# Editing a minibinder against a DUF3782 domain-containing protein

The target is a bacterial DUF3782 domain-containing protein.

Target sequence: MTLGVREYHDLVNLLSLHPEWQEELRRLLLRDDFLALPRIVSALAEAQQRTEQSVKELAEAQQRTDQSVKELAEAQQRTDQSVKELAEAQRRTEQKVDRLGVAVGQLNTAFGSTVEEEAASVGGVIFRQKGYRILGESFSLPLNGEGEVDVVMALQDADGKPLWALMEAKARLSQRDVRRWAQRLRSAGWQKRLAKQGIVGPYLPYHYAIRLDLGARQALEEEGIGLLKSDGEAMPPREFIIPSN

Starting binder: KKKKKDKDRDRDRRDRDRRDREREDRDLDRFVRTIIKLMKAGAKLRVTILELKLVPDPNSPKGQKLKAKIADQIKEVADIIKELVDAFLKLQAN

All structures and changes in binding described here are computed predictions, not laboratory measurements.

## 1. K53R

The binder's K53, on helix 1, only grazes D231 in a loop of the target. So, the K53R mutant versus the incumbent, here the starting design: they are predicted to bind about the same. The binder sits differently, but arginine also just brushes D231. Exchanging positive side chains probably matters little at so light a contact, and the lysine stays.

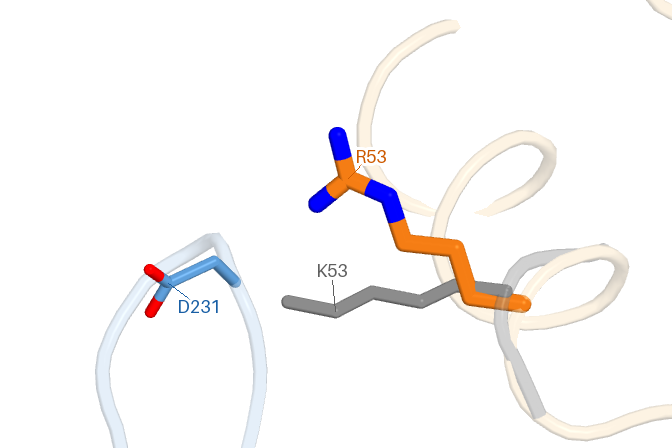
K53R near the target's D231, with the old binder overlaid on the new pose; close-ups show the old side chain in gray, the new one in orange and target residues in blue. Only one of the repeated predictions is pictured each time, with dashes for its possible hydrogen bonds; a bond that most other predictions lack is treated as absent in the text.

## 2. A43S

The binder's A43, on helix 1, rests against the target's E118. Carrying A43S, the binder is predicted to bind far better than the incumbent, and this mutant takes its place.

Serine hydrogen-bonds to E118, plausibly because its hydroxyl offers the carboxylate a partner while adding little bulk. The binder also resettles: its K40 gains a salt bridge with the target's E117, and its K53 a hydrogen bond to the backbone of the target's D231. These may share in the gain.

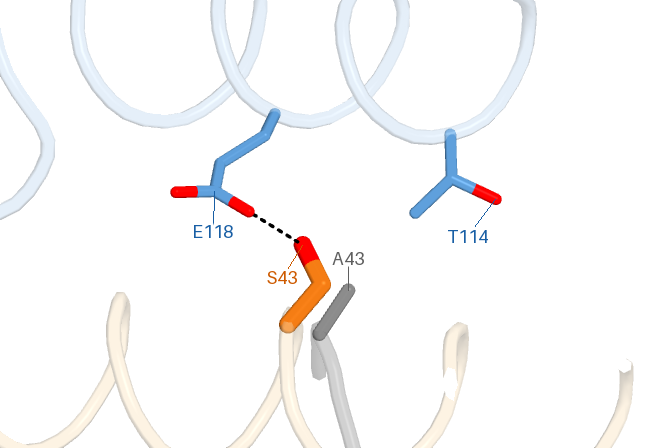
A43S with the target's T114 and E118.

## 3. S43D

The binder's new S43 hydrogen-bonds to the target's E118. According to the structural model, S43D greatly decreases binding. The mutant cannot be placed reliably on the target, so its contacts are unknown. Replacing a hydrogen-bond donor with a negative charge beside a glutamate would be expected to cause repulsion. Serine stays.

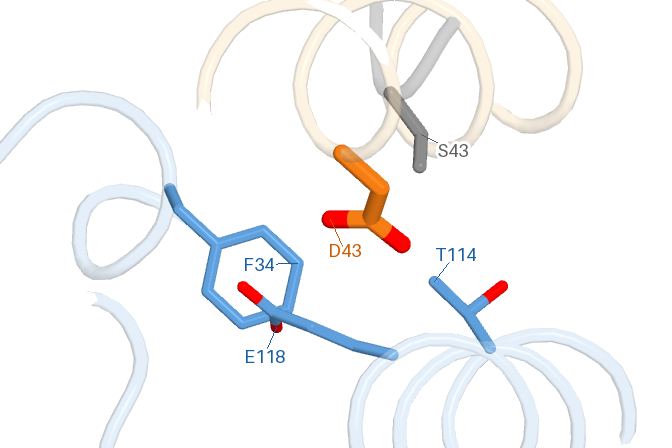
S43D with the target's F34, T114 and E118.

## 4. R46I

The binder's R46, one turn along helix 1, forms a salt bridge with the same target residue, E118. So, the R46I mutant versus the incumbent: the mutant is predicted to bind more weakly.

Isoleucine lies against the target's S230 in an altered pose, and the bridge from the binder's K40 to the target's E117 also disappears. A short hydrocarbon contact apparently cannot replace arginine's charge pairing, and the edit is dropped.

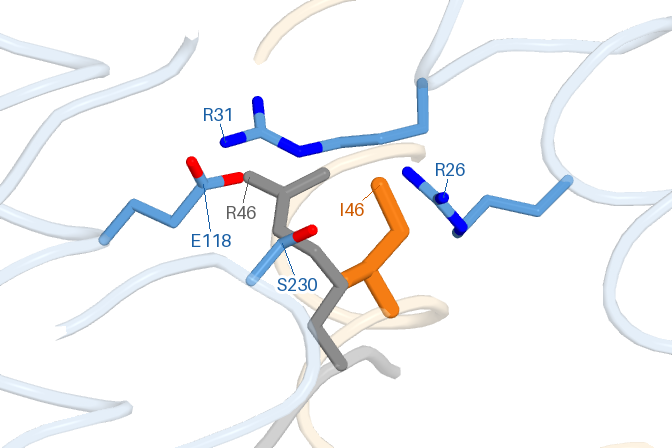
R46I with the target's R26, R31, E118 and S230.

## 5. I49V

The binder's I49, on helix 1, has no consistent contact with the target. Carrying I49V, the binder is expected to bind much like the incumbent, which stays.

Valine finds no lasting partner either. The pose moves and the binder's K40 loses the target's E117, which suggests that this salt bridge is dispensable.

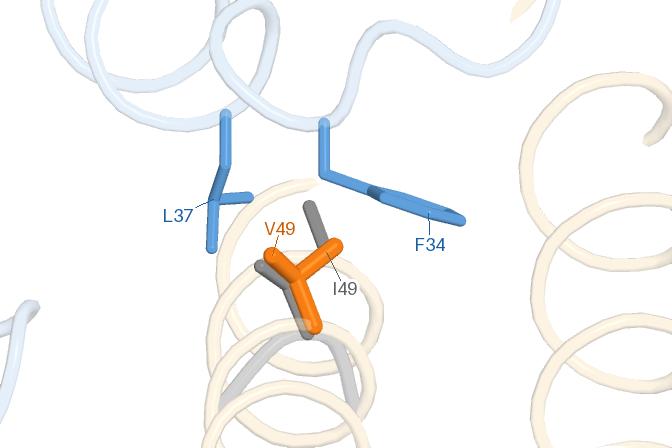
I49V with the target's F34 and L37, the old binder overlaid on the new pose.

## 6. L84V

The binder's L84 is on helix 2 and also lacks a regular partner on the target. According to the structural model, L84V leaves binding essentially unaffected, and it is not kept.

The smaller valine likewise makes no stable contact, so there is probably little to lose here. Again the binder moves and its K40 parts from the target's E117 at no evident cost.

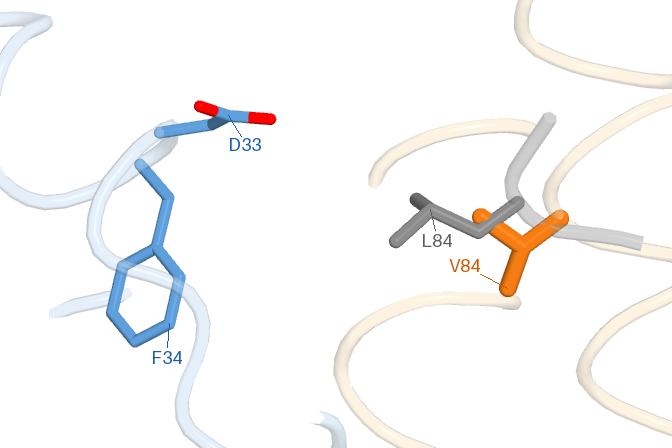
L84V with the target's D33 and F34.

## 7. E24Y

In the incumbent, E24 on helix 1 only skims the target's K96 and R99. So, the E24Y mutant versus the incumbent: the mutant is predicted to bind tighter. It becomes the incumbent, carrying A43S and E24Y.

Tyrosine lies against both residues, while the binder adjusts its position and its K40 loses the target's E117. Lysine and arginine have long hydrocarbon stems beneath their charges, and a broad ring against them seems to offer more than a loosely placed opposite charge.

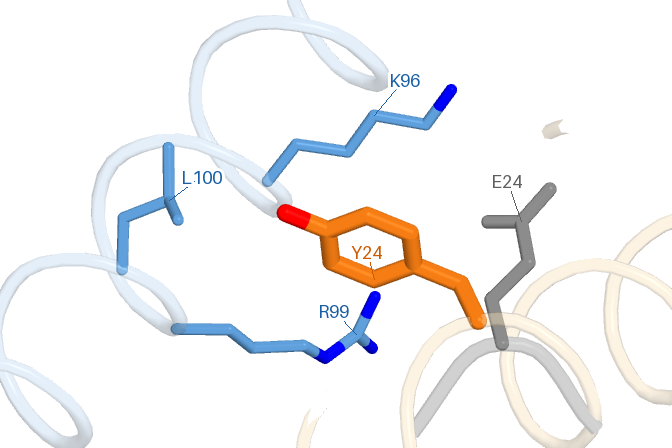
E24Y with the target's K96, R99 and L100.

## 8. L28Q

The binder's L28, on helix 1, nestles against the target's R99, L100 and A103. Carrying L28Q, the binder is predicted to bind far worse than the incumbent, so leucine stays.

Glutamine still touches R99 and A103 and adds a hydrogen bond to the backbone of R99, but it loses L100. The likely lesson is that one new hydrogen bond does not repay the loss of a well-fitted hydrophobic contact.

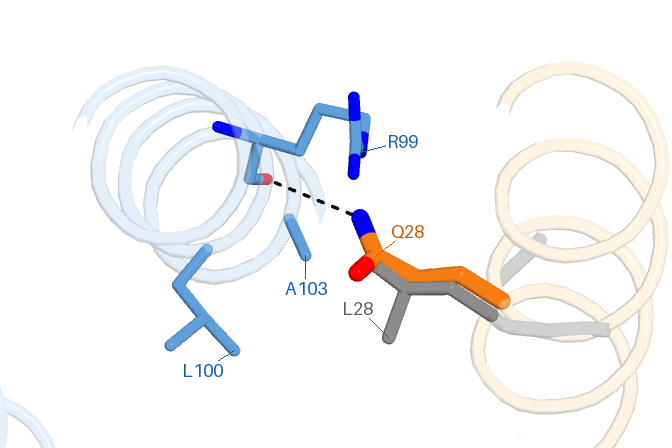
L28Q with the target's R99, L100 and A103, the old binder overlaid on the new pose.

## 9. D25Q

The binder's D25, on helix 1, leans on the target's R99 and forms a salt bridge with it. According to the structural model, D25Q leaves binding about where it was, and aspartate is retained.

Glutamine keeps the contact and hydrogen-bonds to R99. A neutral polar partner appears to serve here about as well as a charged one.

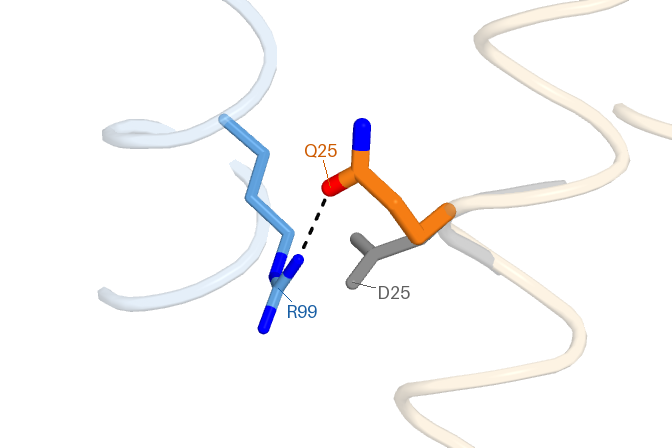
D25Q with the target's R99, the old binder overlaid on the new pose.

## 10. R46Y

The binder's R46 pairs its charge with the target's E118. So, the R46Y mutant versus the incumbent: the mutant is predicted to bind far more weakly, and is set aside.

No trustworthy pose emerges. Tyrosine, like isoleucine, removes the positive charge, which may explain why both fare poorly. Its rigid ring could be a further obstacle, but there are no dependable contacts to confirm that.

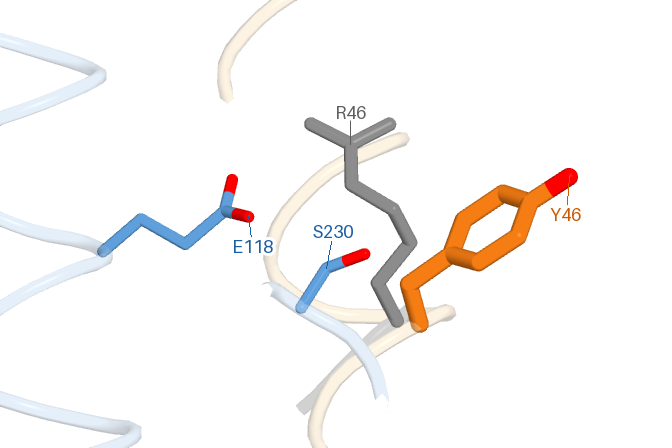
R46Y with the target's E118 and S230, the mutant overlaid on the earlier design's pose.

## 11. S43H

The binder's S43 offers its hydroxyl to the target's E118. Carrying S43H, the binder is expected to bind far worse than the incumbent, which stands.

Histidine presses against E118 and hydrogen-bonds to the target's S121 instead. The binder is displaced, its Y24 losing the target's R99 and its K53 losing the backbone bond to the target's D231. The ring may be too large to preserve the fit along the helix.

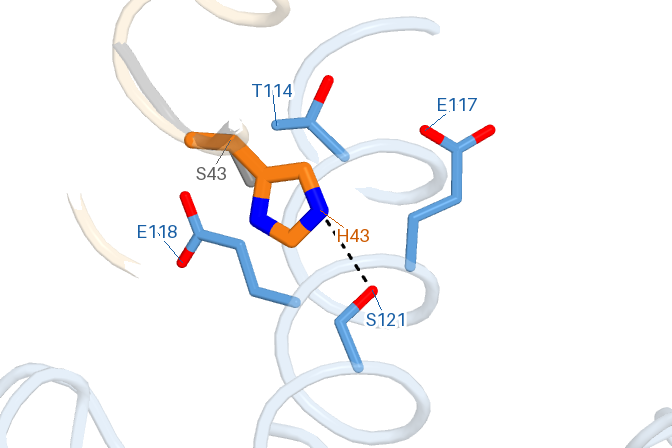
S43H with the target's T114, E117, E118 and S121, the old binder overlaid on the new pose.

## 12. V47Q

The binder's V47, on helix 1, sits against the target's S121. According to the structural model, V47Q sharply decreases binding, and valine is kept. The mutant has no dependable placement, so any explanation is tentative: a longer, polar side chain may not fit where compact valine does.

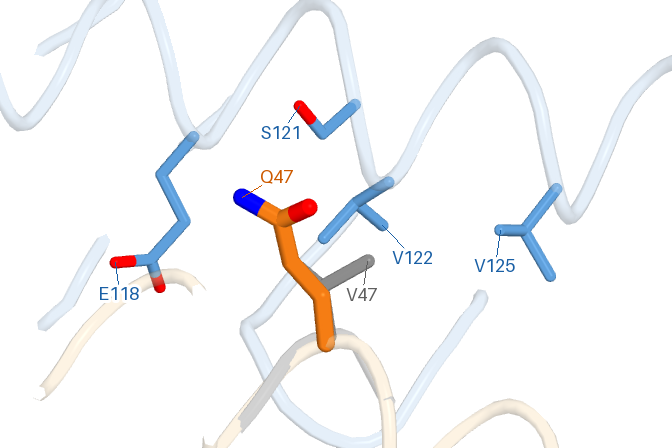
V47Q with the target's E118, S121, V122 and V125, the mutant overlaid on the earlier design's pose.

## 13. V47R

The binder's V47, still touching the target's S121, now becomes arginine. So, the V47R mutant versus the incumbent: far weaker binding is predicted, and the edit is discarded.

Again the binder cannot be positioned with confidence. The target's E118 is nearby, yet a positive charge offers no rescue. Both replacements are longer and more polar than valine, so size, polarity or both could be responsible.

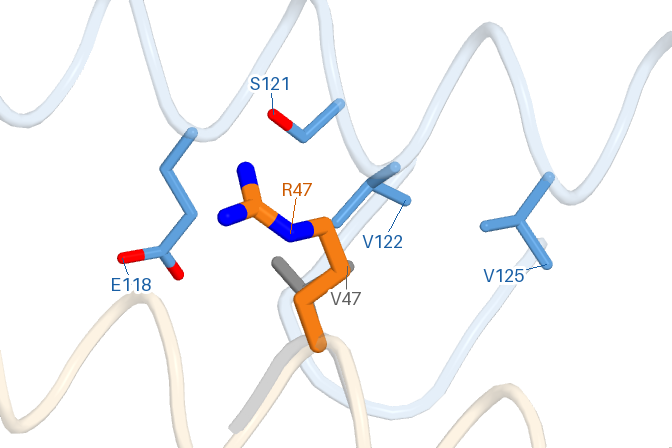
V47R with the target's E118, S121, V122 and V125, the mutant overlaid on the earlier design's pose.

## 14. S43F

Phenylalanine replaces the binder's S43, the hydrogen-bond partner of the target's E118. Carrying S43F, the binder is predicted to bind far worse than the incumbent, so serine remains.

The ring contacts the target's T114 and E118 but cannot supply the hydrogen bond. The binder moves, and its K53 lets go of the target's D231 backbone. As with histidine, added bulk seems to disturb the fit.

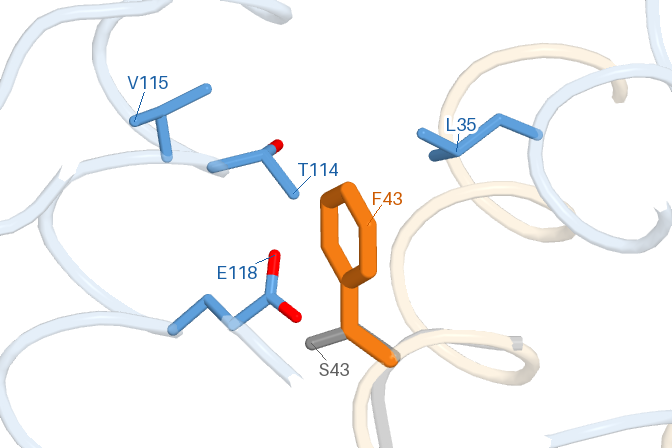
S43F with the target's L35, T114, V115 and E118, the old binder overlaid on the new pose.

## 15. L28F

The binder's L28 contacts the target's R99, L100 and A103. According to the structural model, L28F greatly decreases binding, and it is not carried forward.

Phenylalanine, like glutamine, keeps R99 and A103 but misses L100. In the altered pose, the binder's V32 also loses the target's A103, and its S43 no longer bonds to the target's E118. Hydrophobicity alone seems insufficient: leucine's branched shape probably matters too.

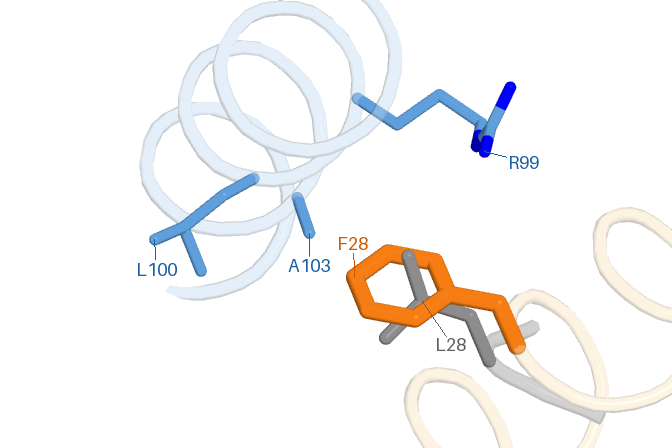
L28F with the target's R99, L100 and A103.

## 16. S43A

This edit returns the binder's S43, hydrogen-bonded to the target's E118, to the original alanine. So, the S43A mutant versus the incumbent: the mutant is predicted to bind far more weakly, and serine stays.

Alanine merely rests on E118, the pose changes, and the binder's K53 loses its bond to the target's D231 backbone. Since alanine adds no bulk, this points to the hydroxyl itself as important, even with Y24 present in the binder.

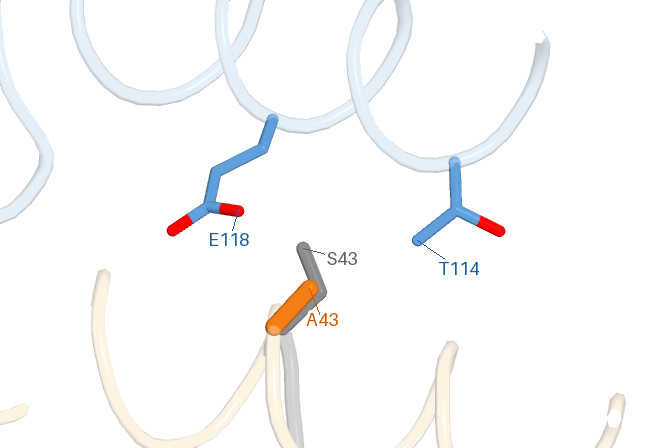
S43A with the target's T114 and E118, the old binder overlaid on the new pose.

## 17. R21Y

The binder's R21, on helix 1, lies against the target's R99, bringing two positive charges close together. Carrying R21Y, the binder is predicted to bind better than the incumbent, and it becomes the new incumbent.

Tyrosine contacts the target's Q95 and R99, although the binder's D25 no longer nestles against R99. The gain could come from relieving repulsion, from the ring's packing, or from both; this edit cannot separate them.

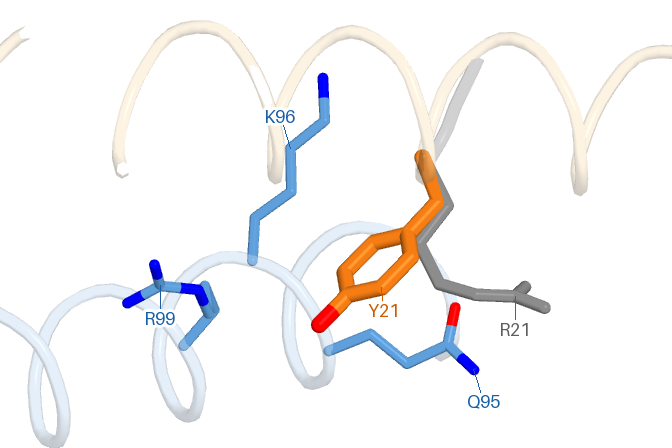
R21Y with the target's Q95, K96 and R99, the old binder overlaid on the new pose.

## 18. L54F

The binder's L54, on helix 1, touches the target's Q129. According to the structural model, L54F leaves binding roughly unchanged, so leucine is retained.

Phenylalanine reaches the target's V125 and I126 as well as Q129. There is evidently room for a ring, but the contacts do not explain why the wider reach brings no gain.

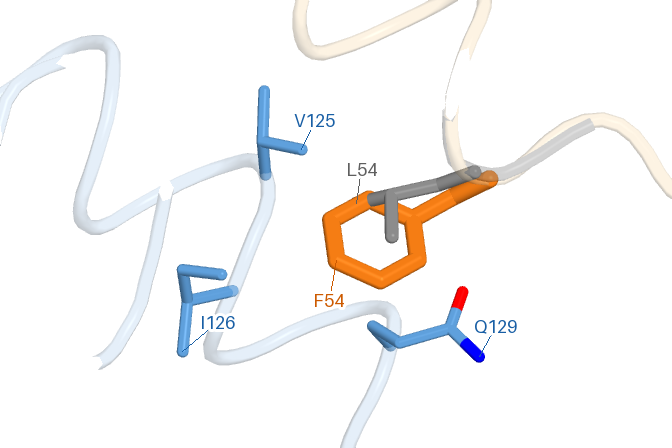
L54F with the target's V125, I126 and Q129.

## The best design and what the target wants

The best design carries R21Y, E24Y and A43S. It is predicted to bind far better than the starting design, with a confidently modelled interface.

Final binder: KKKKKDKDRDRDRRDRDRRDYERYDRDLDRFVRTIIKLMKAGSKLRVTILELKLVPDPNSPKGQKLKAKIADQIKEVADIIKELVDAFLKLQAN

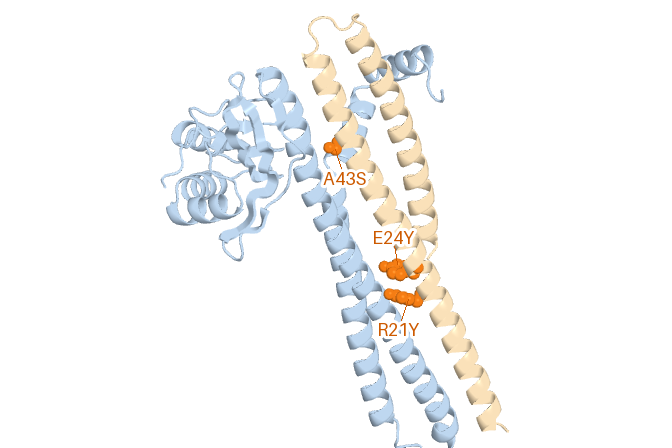
The final complex, with the target in pale blue, the binder in pale orange and the side chains that differ from the start as orange spheres.

The predictions favor a long binder helix that matches several kinds of target surface. Along the target's Q95, K96 and R99, they favor tyrosines at binder positions 21 and 24; in the final model, the latter also hydrogen-bonds to the K96 backbone. Binder position 25 accepts either aspartate or glutamine as a partner for the target's R99.

In the hydrophobic middle, they favor leucine at binder position 28, reaching the target's L100. The binder's V32, I35, I36 and M39 continue this strip across the target's A103, L107, A110 and F111, though their individual importance is untested.

Around the target's E118, the predictions favor serine, a small hydrogen-bond donor, at binder position 43 and positively charged arginine at 46, with compact valine at 47 against the target's S121. Binder positions 49, 53, 54 and 84 tolerate the conservative changes tried, without benefit.

What the predictions disfavor in the binder is an acid, a ring or a missing hydroxyl at 43, loss of the charge at 46, long polar side chains at 47, and polar or aromatic substitutes for leucine at 28.